Reading a Designed Interface, One Swap at a Time

The target is a halobacterial output domain-containing protein from Halobaculum; the sequence shown may be one domain of it. The binder is a 63-residue minibinder. Both chains are numbered from their first residue.

Target sequence: MNPDPAESVSVSYDPETGEYTGAFDPDVLDASIAVVEATAAIRREEPDRHAPLFEVIDPDALDRICDRSGDDDVHVEFSYLDHRVLVRSGGEISIAPIPSE
Starting binder sequence: EEVLSEYEARIYEDEDRLDLILLLFNNEVRITLSPKAMKSATFYEEDGKRYIDWNGLIFKIIR

Predicted complex (target, then binder):
Amino acid sequence: MNPDPAESVSVSYDPETGEYTGAFDPDVLDASIAVVEATAAIRREEPDRHAPLFEVIDPDALDRICDRSGDDDVHVEFSYLDHRVLVRSGGEISIAPIPSE
Amino acid sequence: EEVLSEYEARIYEDEDRLDLILLLFNNEVRITLSPKAMKSATFYEEDGKRYIDWNGLIFKIIR
């Protein structure tokens, strides 16, 4: 089973770390959209079938925080859809499953 | 309007970063500013309450 790629965000799985990584261009795509697209690709579901991102974080605020081209001055970390999400202002996304012990 | 300016945040600060930690429902949201980004943060006090203004985003400090 292949994850359906979001055309603007592709995710890669690292079996050594158990994490998914993706990248987006902050000058082209809002960070909130990138998070939703990356999470949907991992879960192999359409984005509109998930709990909304605004239940976790204000998407407009997330976009404003990460609105810095080519710069890793800021990152945001939160839980979404049973995953830990880390978004860097330079356009890197890291997503890992939250252990359920 | 600034939705995050209505949220309370704890802070942790050292020479290398500033963490703003917000609790939304049952989730912890952590915003980390590097030293470069910290230069845009202004701490101020109003009515005995402390705040951080970062790029027009205002956080009320708890503790």

The structures here are modeled and the binding effects are computed from them, so read every outcome as a prediction, not a measurement.

The site on the target combines a strand (Val74 to Phe78), a helix face (Ala61, Arg64, Ile65) and nearby loops containing Phe54 to Asp58 and Asp67 to Asp73. In the starting design, binder strand 3 lies along the target strand: Arg30, Thr32 and Ser34 form backbone hydrogen bonds with target Glu77, His75 and Asp73. Binder Ile31, Trp54 and Leu57 cover the greasy patch around target Ile65, while Lys36 forms a salt bridge with target Asp71.

Each trial applies its swaps to the baseline, meaning the best design so far. The starting design is the first baseline.

Trial 1. Does the V29F/L57K variant lose affinity for the target? In the baseline, Val29 on strand 3 packs against target Phe78, and Leu57 on strand 6 packs against target Arg64 and Ile65.
Result: Yes, a plain loss of affinity is predicted, and the baseline stays. Phe29 reaches more of the target, touching Ile57, Val76 and Phe78, but Lys57 keeps only Arg64 and gives up Ile65. A likely reason is that lysine places a positive charge beside the positive Arg64, though the pair was not tested apart.

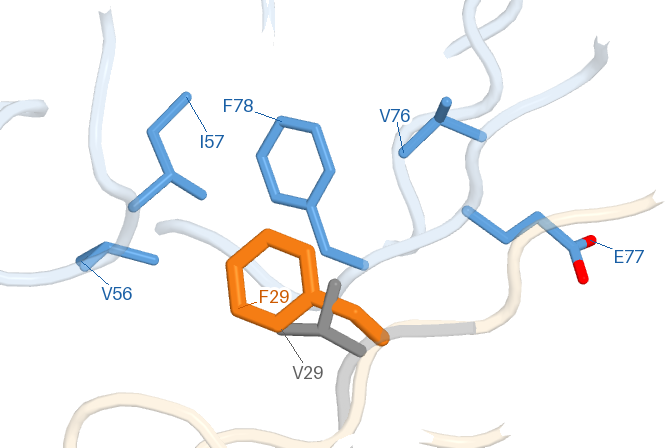
Close-up of V29F, with the old side chain in gray, the new one in orange and target residues Val56, Ile57, Val76, Glu77 and Phe78 in blue. Only one of the repeated predictions is pictured each time, with dashes for its possible hydrogen bonds; a bond that most other predictions lack is treated as absent in the text.

Trial 2. Classify the effect of E28Q on interface affinity: enhancing, neutral, or detrimental? Glu28 on strand 3 sits at the rim, lightly touching target Glu77, Phe78, Ser79 and Arg84.
Result: Neutral, by prediction, so the baseline stays. Gln28 still brushes Glu77, Phe78 and Arg84. With contacts this light before and after, the lost charge probably has little to act on.

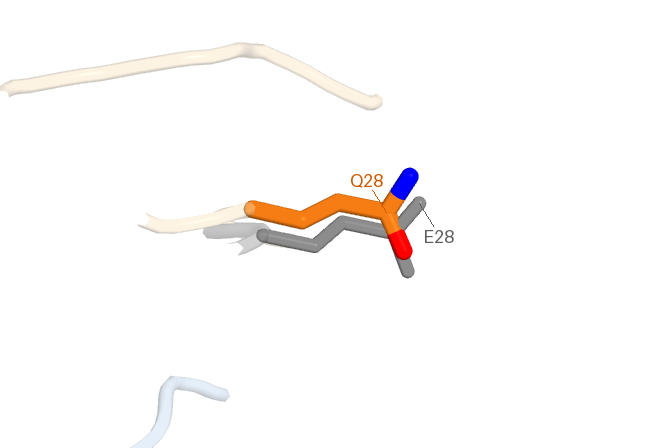
Close-up of E28Q, where no target residue is close enough to be drawn.

Trial 3. How would you rate L24R/S34D as a modification to the binder's binding? Leu24 on strand 2 lightly touches target Val56 and Ile57. Ser34 on strand 3 pairs with target Asp73 through its backbone, and its side chain also hydrogen-bonds to the Asp73 backbone.
Result: Neutral, most likely; the baseline stays. Arg24 has no steady target contact. Asp34 keeps the backbone pairing but loses the side-chain bond and sets a negative charge near Asp73. Elsewhere, Phe25 now packs on target Val56 and Trp54 on target Arg68. The surviving backbone pairing may soften the like-charge clash.

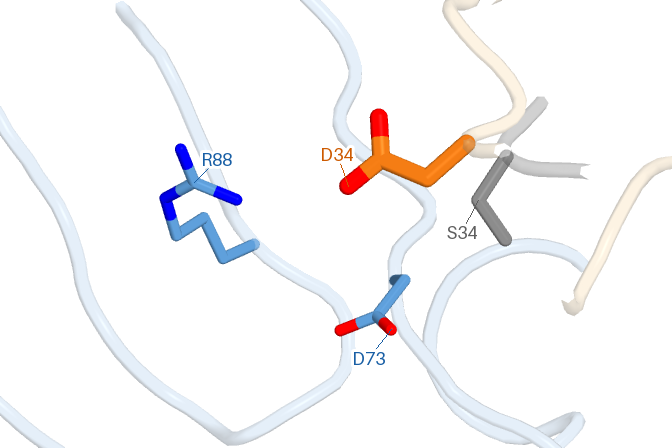
Close-up of S34D, with target residues Asp73 and Arg88.

Trial 4. Does the Y7F/I31V variant lose affinity for the target? Tyr7 on strand 1 has no steady target contact, while Ile31 on strand 3 packs against target Ile65 and Val76.
Result: No, it is predicted to gain affinity, and it becomes the new baseline. Phe7 now packs on target Ala61, and Val31 keeps Ile65 but not Val76. Ser5 gains a hydrogen bond to target Arg64, and Phe25 adds contacts with Ile57 and Asp58, while Val29 lets go of Phe78. Nonpolar Phe7 against nonpolar Ala61 is a plausible contributor, but the two swaps cannot be separated.

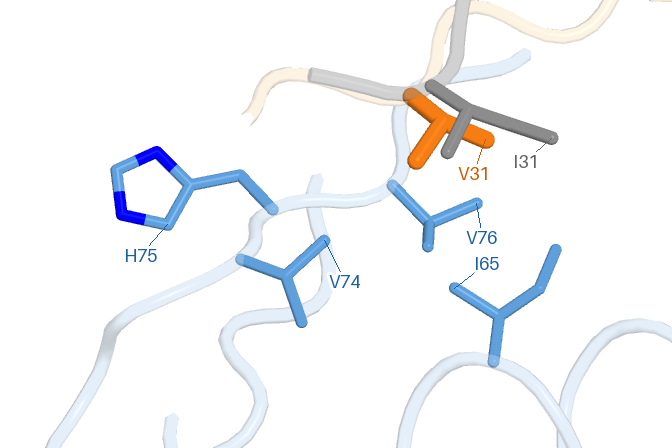
Close-up of I31V, with target residues Ile65, Val74, His75 and Val76.

Trial 5. Classify the effect of L33K/N55H on interface affinity: enhancing, neutral, or detrimental? Leu33 on strand 3 lightly touches target Asp73 and Val74. Asn55, in a loop, hydrogen-bonds with target Arg68 through its own backbone and, through its side chain, to the Arg68 backbone.
Result: Detrimental, with a large predicted loss; the baseline stays. The model gives no dependable placement of this variant on the target, so there are no new contacts to read and no way to divide the blame.

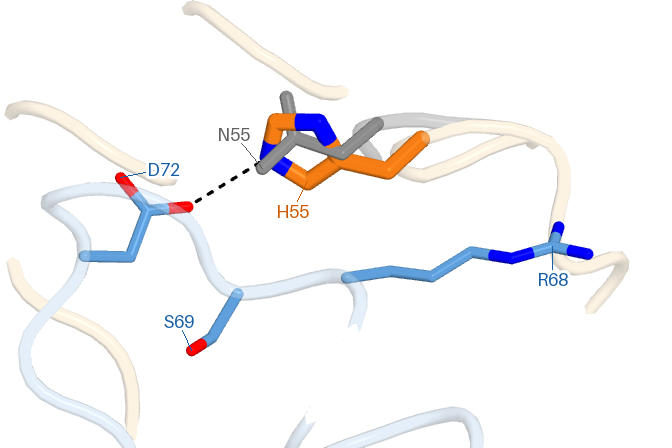
Close-up of N55H, with target residues Arg68, Ser69 and Asp72.

Trial 6. How would you rate F25L/R30K as a modification to the binder's binding? Phe25, in a loop, packs on target Phe54, Glu55, Ile57 and Asp58. Arg30 on strand 3 pairs with target Glu77 through its backbone.
Result: Neutral, most likely; the baseline stays. The smaller Leu25 keeps only Glu55. Lys30 holds the backbone pairing and adds a salt bridge with Glu77, and Lys36 packs on target Asp71. The new opposite-charge contact may offset what residue 25 gives up.

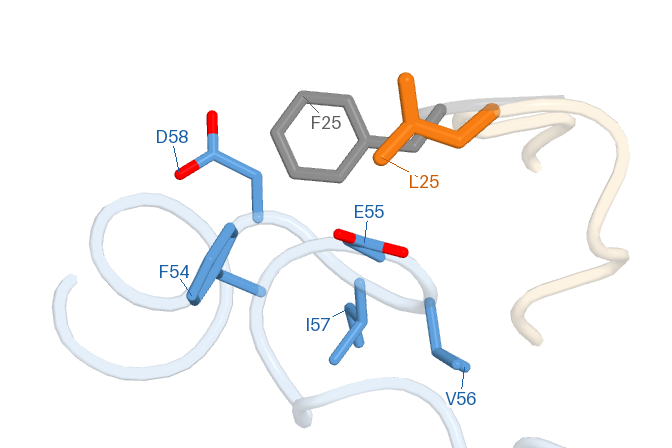
Close-up of F25L, with target residues Phe54, Glu55, Val56, Ile57 and Asp58.

Trial 7. Does the L24I/V31S variant lose affinity for the target? Leu24 lightly touches target Val56, Asp58 and Ala61, and Val31 packs on target Ile65.
Result: Yes, a large loss is predicted, and the baseline stays. Again the model finds no reliable placement, so new contacts cannot be described. Small, polar serine is a poor match for greasy Ile65, which makes V31S a reasonable suspect, not a proven one.

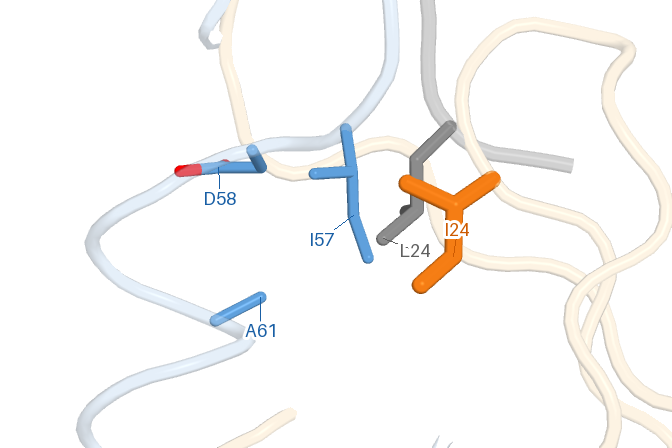
Close-up of L24I, with target residues Ile57, Asp58 and Ala61.

Trial 8. Classify the effect of S40D/W54F on interface affinity: enhancing, neutral, or detrimental? Ser40 on helix 1 has no steady target contact. Trp54 on strand 5 packs on target Arg68, Ser69 and Val74.
Result: Enhancing, by prediction, and this becomes the new baseline. Asp40 forms a salt bridge with target Arg68, and Phe54 keeps Arg68 and Val74 without Ser69. Val31 regains Val76, Lys36 packs on Asp71, and the Ala37 backbone hydrogen-bonds to Asp73. In exchange, Ser5 loses its bond to Arg64, and Phe25 loses Ile57 and Asp58. The opposite charges of Asp40 and Arg68 probably help, though W54F came along too.

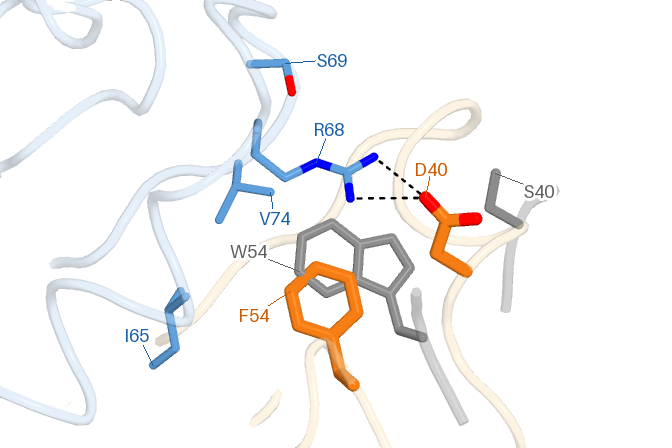
Close-up of W54F and S40D, with target residues Ile65, Arg68, Ser69 and Val74.

Trial 9. How would you rate A37K/F59Y as a modification to the binder's binding? Ala37 on helix 1 packs on target Asp73 and hydrogen-bonds to it through its backbone. Phe59 on strand 6 lightly touches target Ile65.
Result: Harmful, most likely, and by a large margin; the baseline stays. Lys37 packs on Asp73 and Val74 but no longer makes the backbone bond, and Tyr59 only grazes Ala61. Leu33 gains Val74 and Phe54 gains Ile65, while Phe7 loses Ala61 and Lys36 loses its packing on Asp71. Ser34 still bonds to Asp73, but no longer to its backbone. The missing backbone bond at residue 37 may matter more than lysine's favorable charge near Asp73.

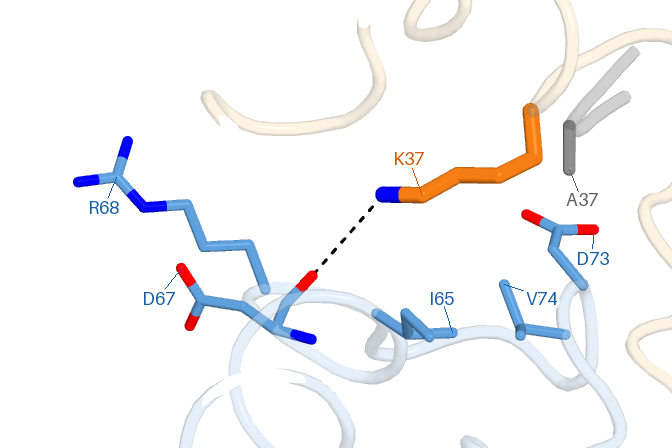
Close-up of A37K, with target residues Ile65, Asp67, Arg68, Asp73 and Val74.

Trial 10. Does the R30E/T32I/A37M/F54K variant lose affinity for the target? Arg30 and Thr32 pair through their backbones with target Glu77 and His75, and Thr32 also packs on His75. Ala37 packs on and bonds to Asp73, and Phe54 packs on target Arg68 and Val74.
Result: Yes, a large loss is predicted, and the baseline stays. No trustworthy placement emerges. Two swaps bring like charges together, Glu30 near Glu77 and Lys54 near Arg68, which may contribute, but four changes at once hide the individual effects.

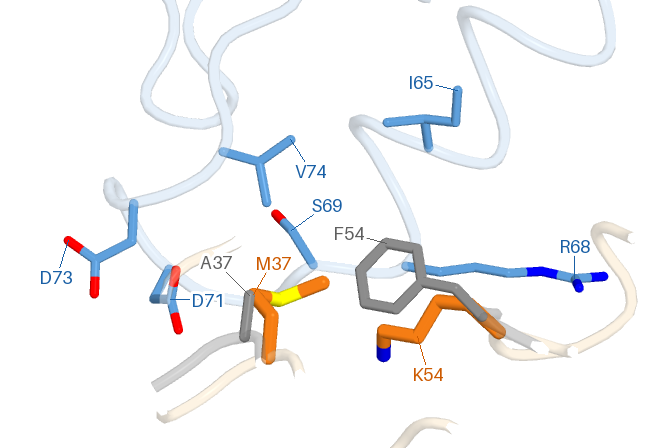
Close-up of A37M and F54K, with target residues Ile65, Arg68, Ser69, Asp71, Asp73 and Val74.

Trial 11. Classify the effect of E1N/L24I/N26G/P35K on interface affinity: enhancing, neutral, or detrimental? Of the four original residues, only Leu24 meets the target, lightly, at Val56. Glu1, Asn26 and Pro35 have no steady contact.
Result: Enhancing, by prediction, and the variant becomes the new baseline. Ile24 lightly touches Val56 and Asp58; the other three new residues still have no steady contact. Elsewhere, the Thr32 side chain gains a hydrogen bond to His75 and the Asn55 backbone gains one to Arg64, while Lys36 loses its packing on Asp71. The contacts do not show which swap brings the gain. Since L24I is accepted here, suspicion for Trial 7 leans further toward V31S.

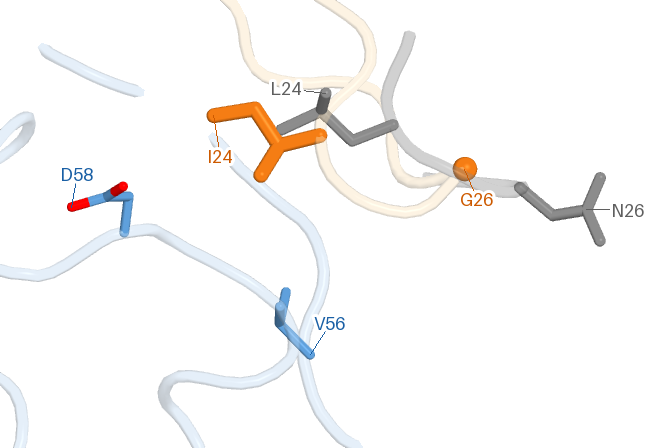
Close-up of L24I and N26G, with target residues Val56 and Asp58.

Trial 12. How would you rate F25H/R30Y as a modification to the binder's binding? Phe25 now only grazes target Phe54 and Glu55, and Arg30 pairs with Glu77 through its backbone.
Result: Neutral, most likely; the baseline stays. His25 grazes the same two residues, and Tyr30 keeps the backbone pairing. Unchanged contacts fit an unchanged prediction.

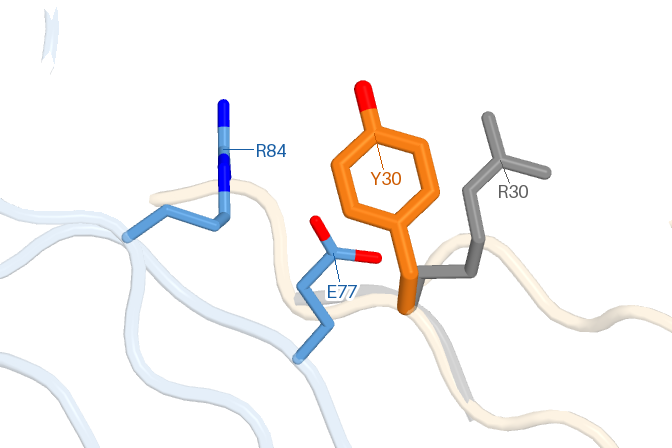
Close-up of R30Y, with target residues Glu77 and Arg84.

Trial 13. Does the R30H/L33K/A37H/F59M variant lose affinity for the target? Arg30 pairs with Glu77, Leu33 lightly touches Asp73, Ala37 packs on and bonds to Asp73, and Phe59 lightly touches Ile65.
Result: Yes, a large loss is predicted, and the baseline stays. His30 keeps its pairing and Lys33 packs on Val74, but His37 only brushes Asp71 and Met59 has no steady contact. Phe7 gains Asp58, Asn27 bonds to the Val56 backbone, and Val29 packs on Phe78. Against that, Thr32 loses its side-chain bond to His75, Asp40 its salt bridge with Arg68, and Phe54 its packing on Arg68. The loss of several polar links probably outweighs the gains.

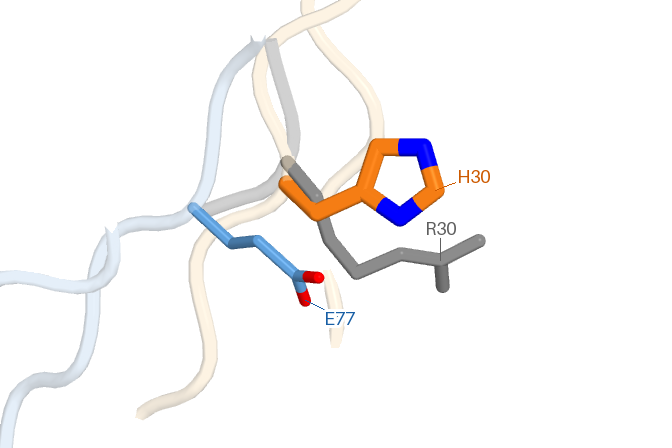
Close-up of R30H, with target residue Glu77.

Trial 14. Classify the effect of N27L/V29R on interface affinity: enhancing, neutral, or detrimental? On strand 3, Asn27 packs on target Val56 and Val29 on target Ile57.
Result: Detrimental, with a large predicted loss; the baseline stays. Leu27 has no steady contact. The Arg29 side chain bonds to the Val56 backbone, and Arg30 gains a salt bridge with Glu77. These polar gains apparently do not repay the lost packing, and a charged residue is a poor stand-in for valine beside Ile57.

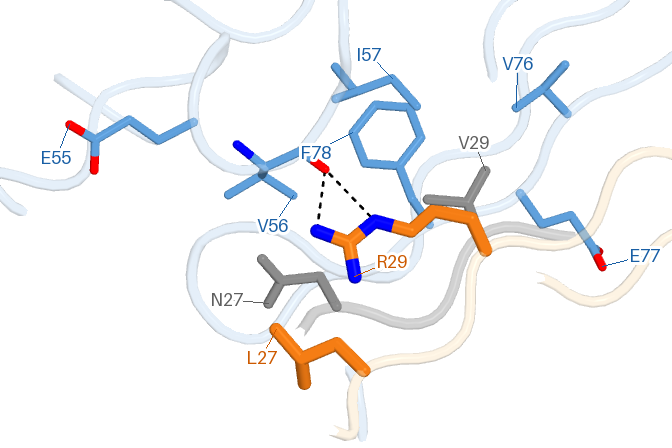
Close-up of V29R and N27L, with target residues Glu55, Val56, Ile57, Val76, Glu77 and Phe78.

Trial 15. How would you rate V3P/L57V as a modification to the binder's binding? Val3, in a loop, lightly touches target Arg64, and Leu57 packs on Ala61, Arg64 and Ile65.
Result: Neutral, most likely; the baseline stays. Pro3 has no steady contact, but Val57 keeps all three of its partners. Phe7 gains Asp58 and Phe59 packs on Ile65. Valine is still nonpolar, which probably explains why it serves here.

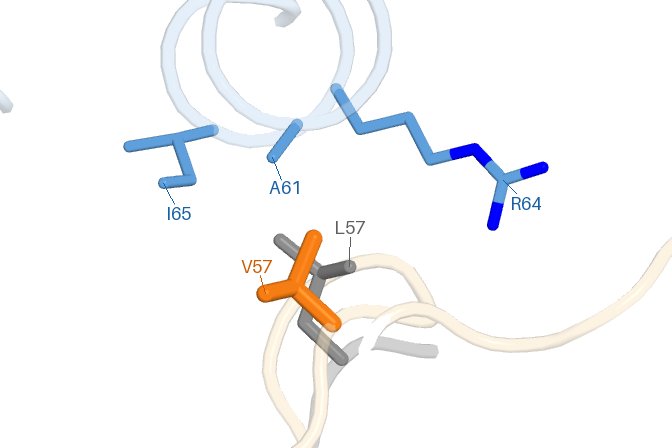
Close-up of L57V, with target residues Ala61, Arg64 and Ile65.

Trial 16. Does the R30F/L33K/A37T/F54Y variant lose affinity for the target? Arg30 pairs with Glu77, Leu33 lightly touches Asp73, Ala37 packs on and bonds to Asp73, and Phe54 packs on Arg68 and Val74.
Result: Yes, a large loss is predicted, and the baseline stays. The model offers no dependable placement, so the contacts cannot explain the loss or single out a swap.

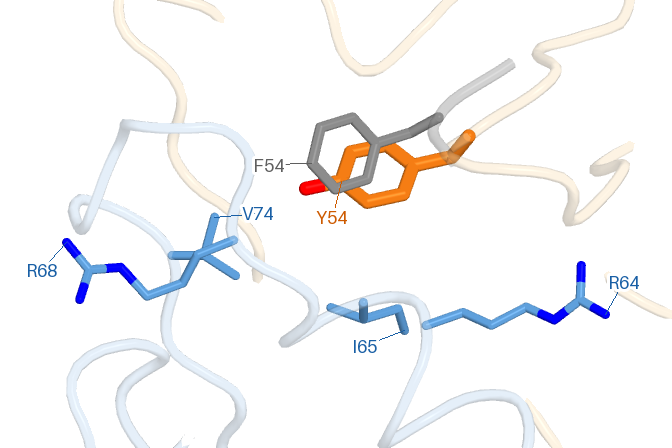
Close-up of F54Y, with target residues Arg64, Ile65, Arg68 and Val74.

Trial 17. Classify the effect of R63N on interface affinity: enhancing, neutral, or detrimental? Arg63, at the binder's tail end, has no steady target contact.
Result: Enhancing, by prediction, and the variant becomes the new baseline. Asn63 has no steady contact either, and no other contact changes noticeably. The gain belongs to this swap alone, but the contacts do not explain it.

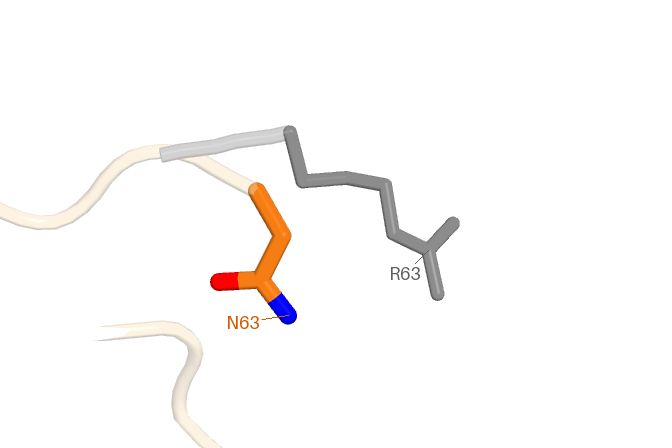
Close-up of R63N, where no target residue is close enough to be drawn.

Trial 18. How would you rate T42I/L57V as a modification to the binder's binding? Thr42 on strand 4 has no steady target contact, and Leu57 packs on Ala61, Arg64 and Ile65.
Result: Neutral, most likely; the baseline stays. Ile42 remains out of contact. Val57 keeps Arg64 and Ile65 but drops Ala61, while Leu33 packs on Val74. As in Trial 15, a nonpolar side chain at 57 appears to be enough.

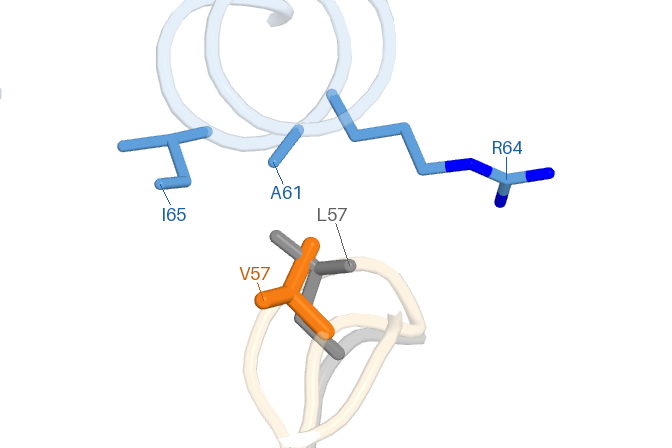
Close-up of L57V, with target residues Ala61, Arg64 and Ile65.

The best design overall is the Trial 17 variant, predicted to bind far better than the starting design. It carries Y7F/I31V, S40D/W54F, E1N/L24I/N26G/P35K and R63N.

Final binder sequence: NEVLSEFEARIYEDEDRLDLILLIFGNEVRVTLSKKAMKDATFYEEDGKRYIDFNGLIFKIIN

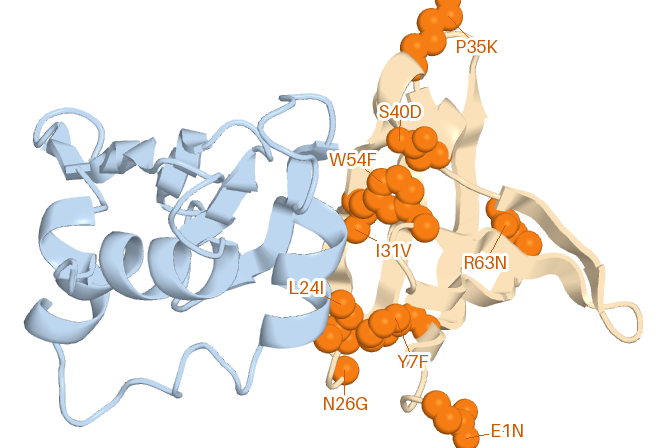
The whole final complex, with the target in pale blue, the binder in pale orange and the side chains that differ from the start as orange spheres.

What this target wants from a binder

The predictions favor a binder strand that pairs with target residues 73 to 77 through its backbone, as residues 30, 32 and 34 do. Because that pairing comes from the backbone, position 30 has some freedom: lysine and tyrosine both appear in neutral pairs.

Around target Ile65, the predictions favor nonpolar side chains: valine at 31, leucine or valine at 57, and phenylalanine at 54, with Phe7 beside Ala61. Serine at 31 and lysine at 54 or 57 occur only in losing combinations. Valine at 29 also looks worth keeping, since both variants that replaced it lost.

Near the target's charged loops, Lys36 suits Asp71 and Asp40 suits Arg68. Ser34 and Asn55 supply hydrogen bonds; aspartate at 34 is tolerated, while histidine at 55 appears only in a losing pair. Alanine at 37 deserves particular care: lysine, methionine, histidine and threonine there all came with large predicted losses. So did lysine at 33, three times. None of those swaps was tested alone, so these are strong suspicions, not settled rules.

Position 25 is more forgiving. R63N is a reminder that a swap without target contacts can still shift a prediction for reasons the contacts do not reveal.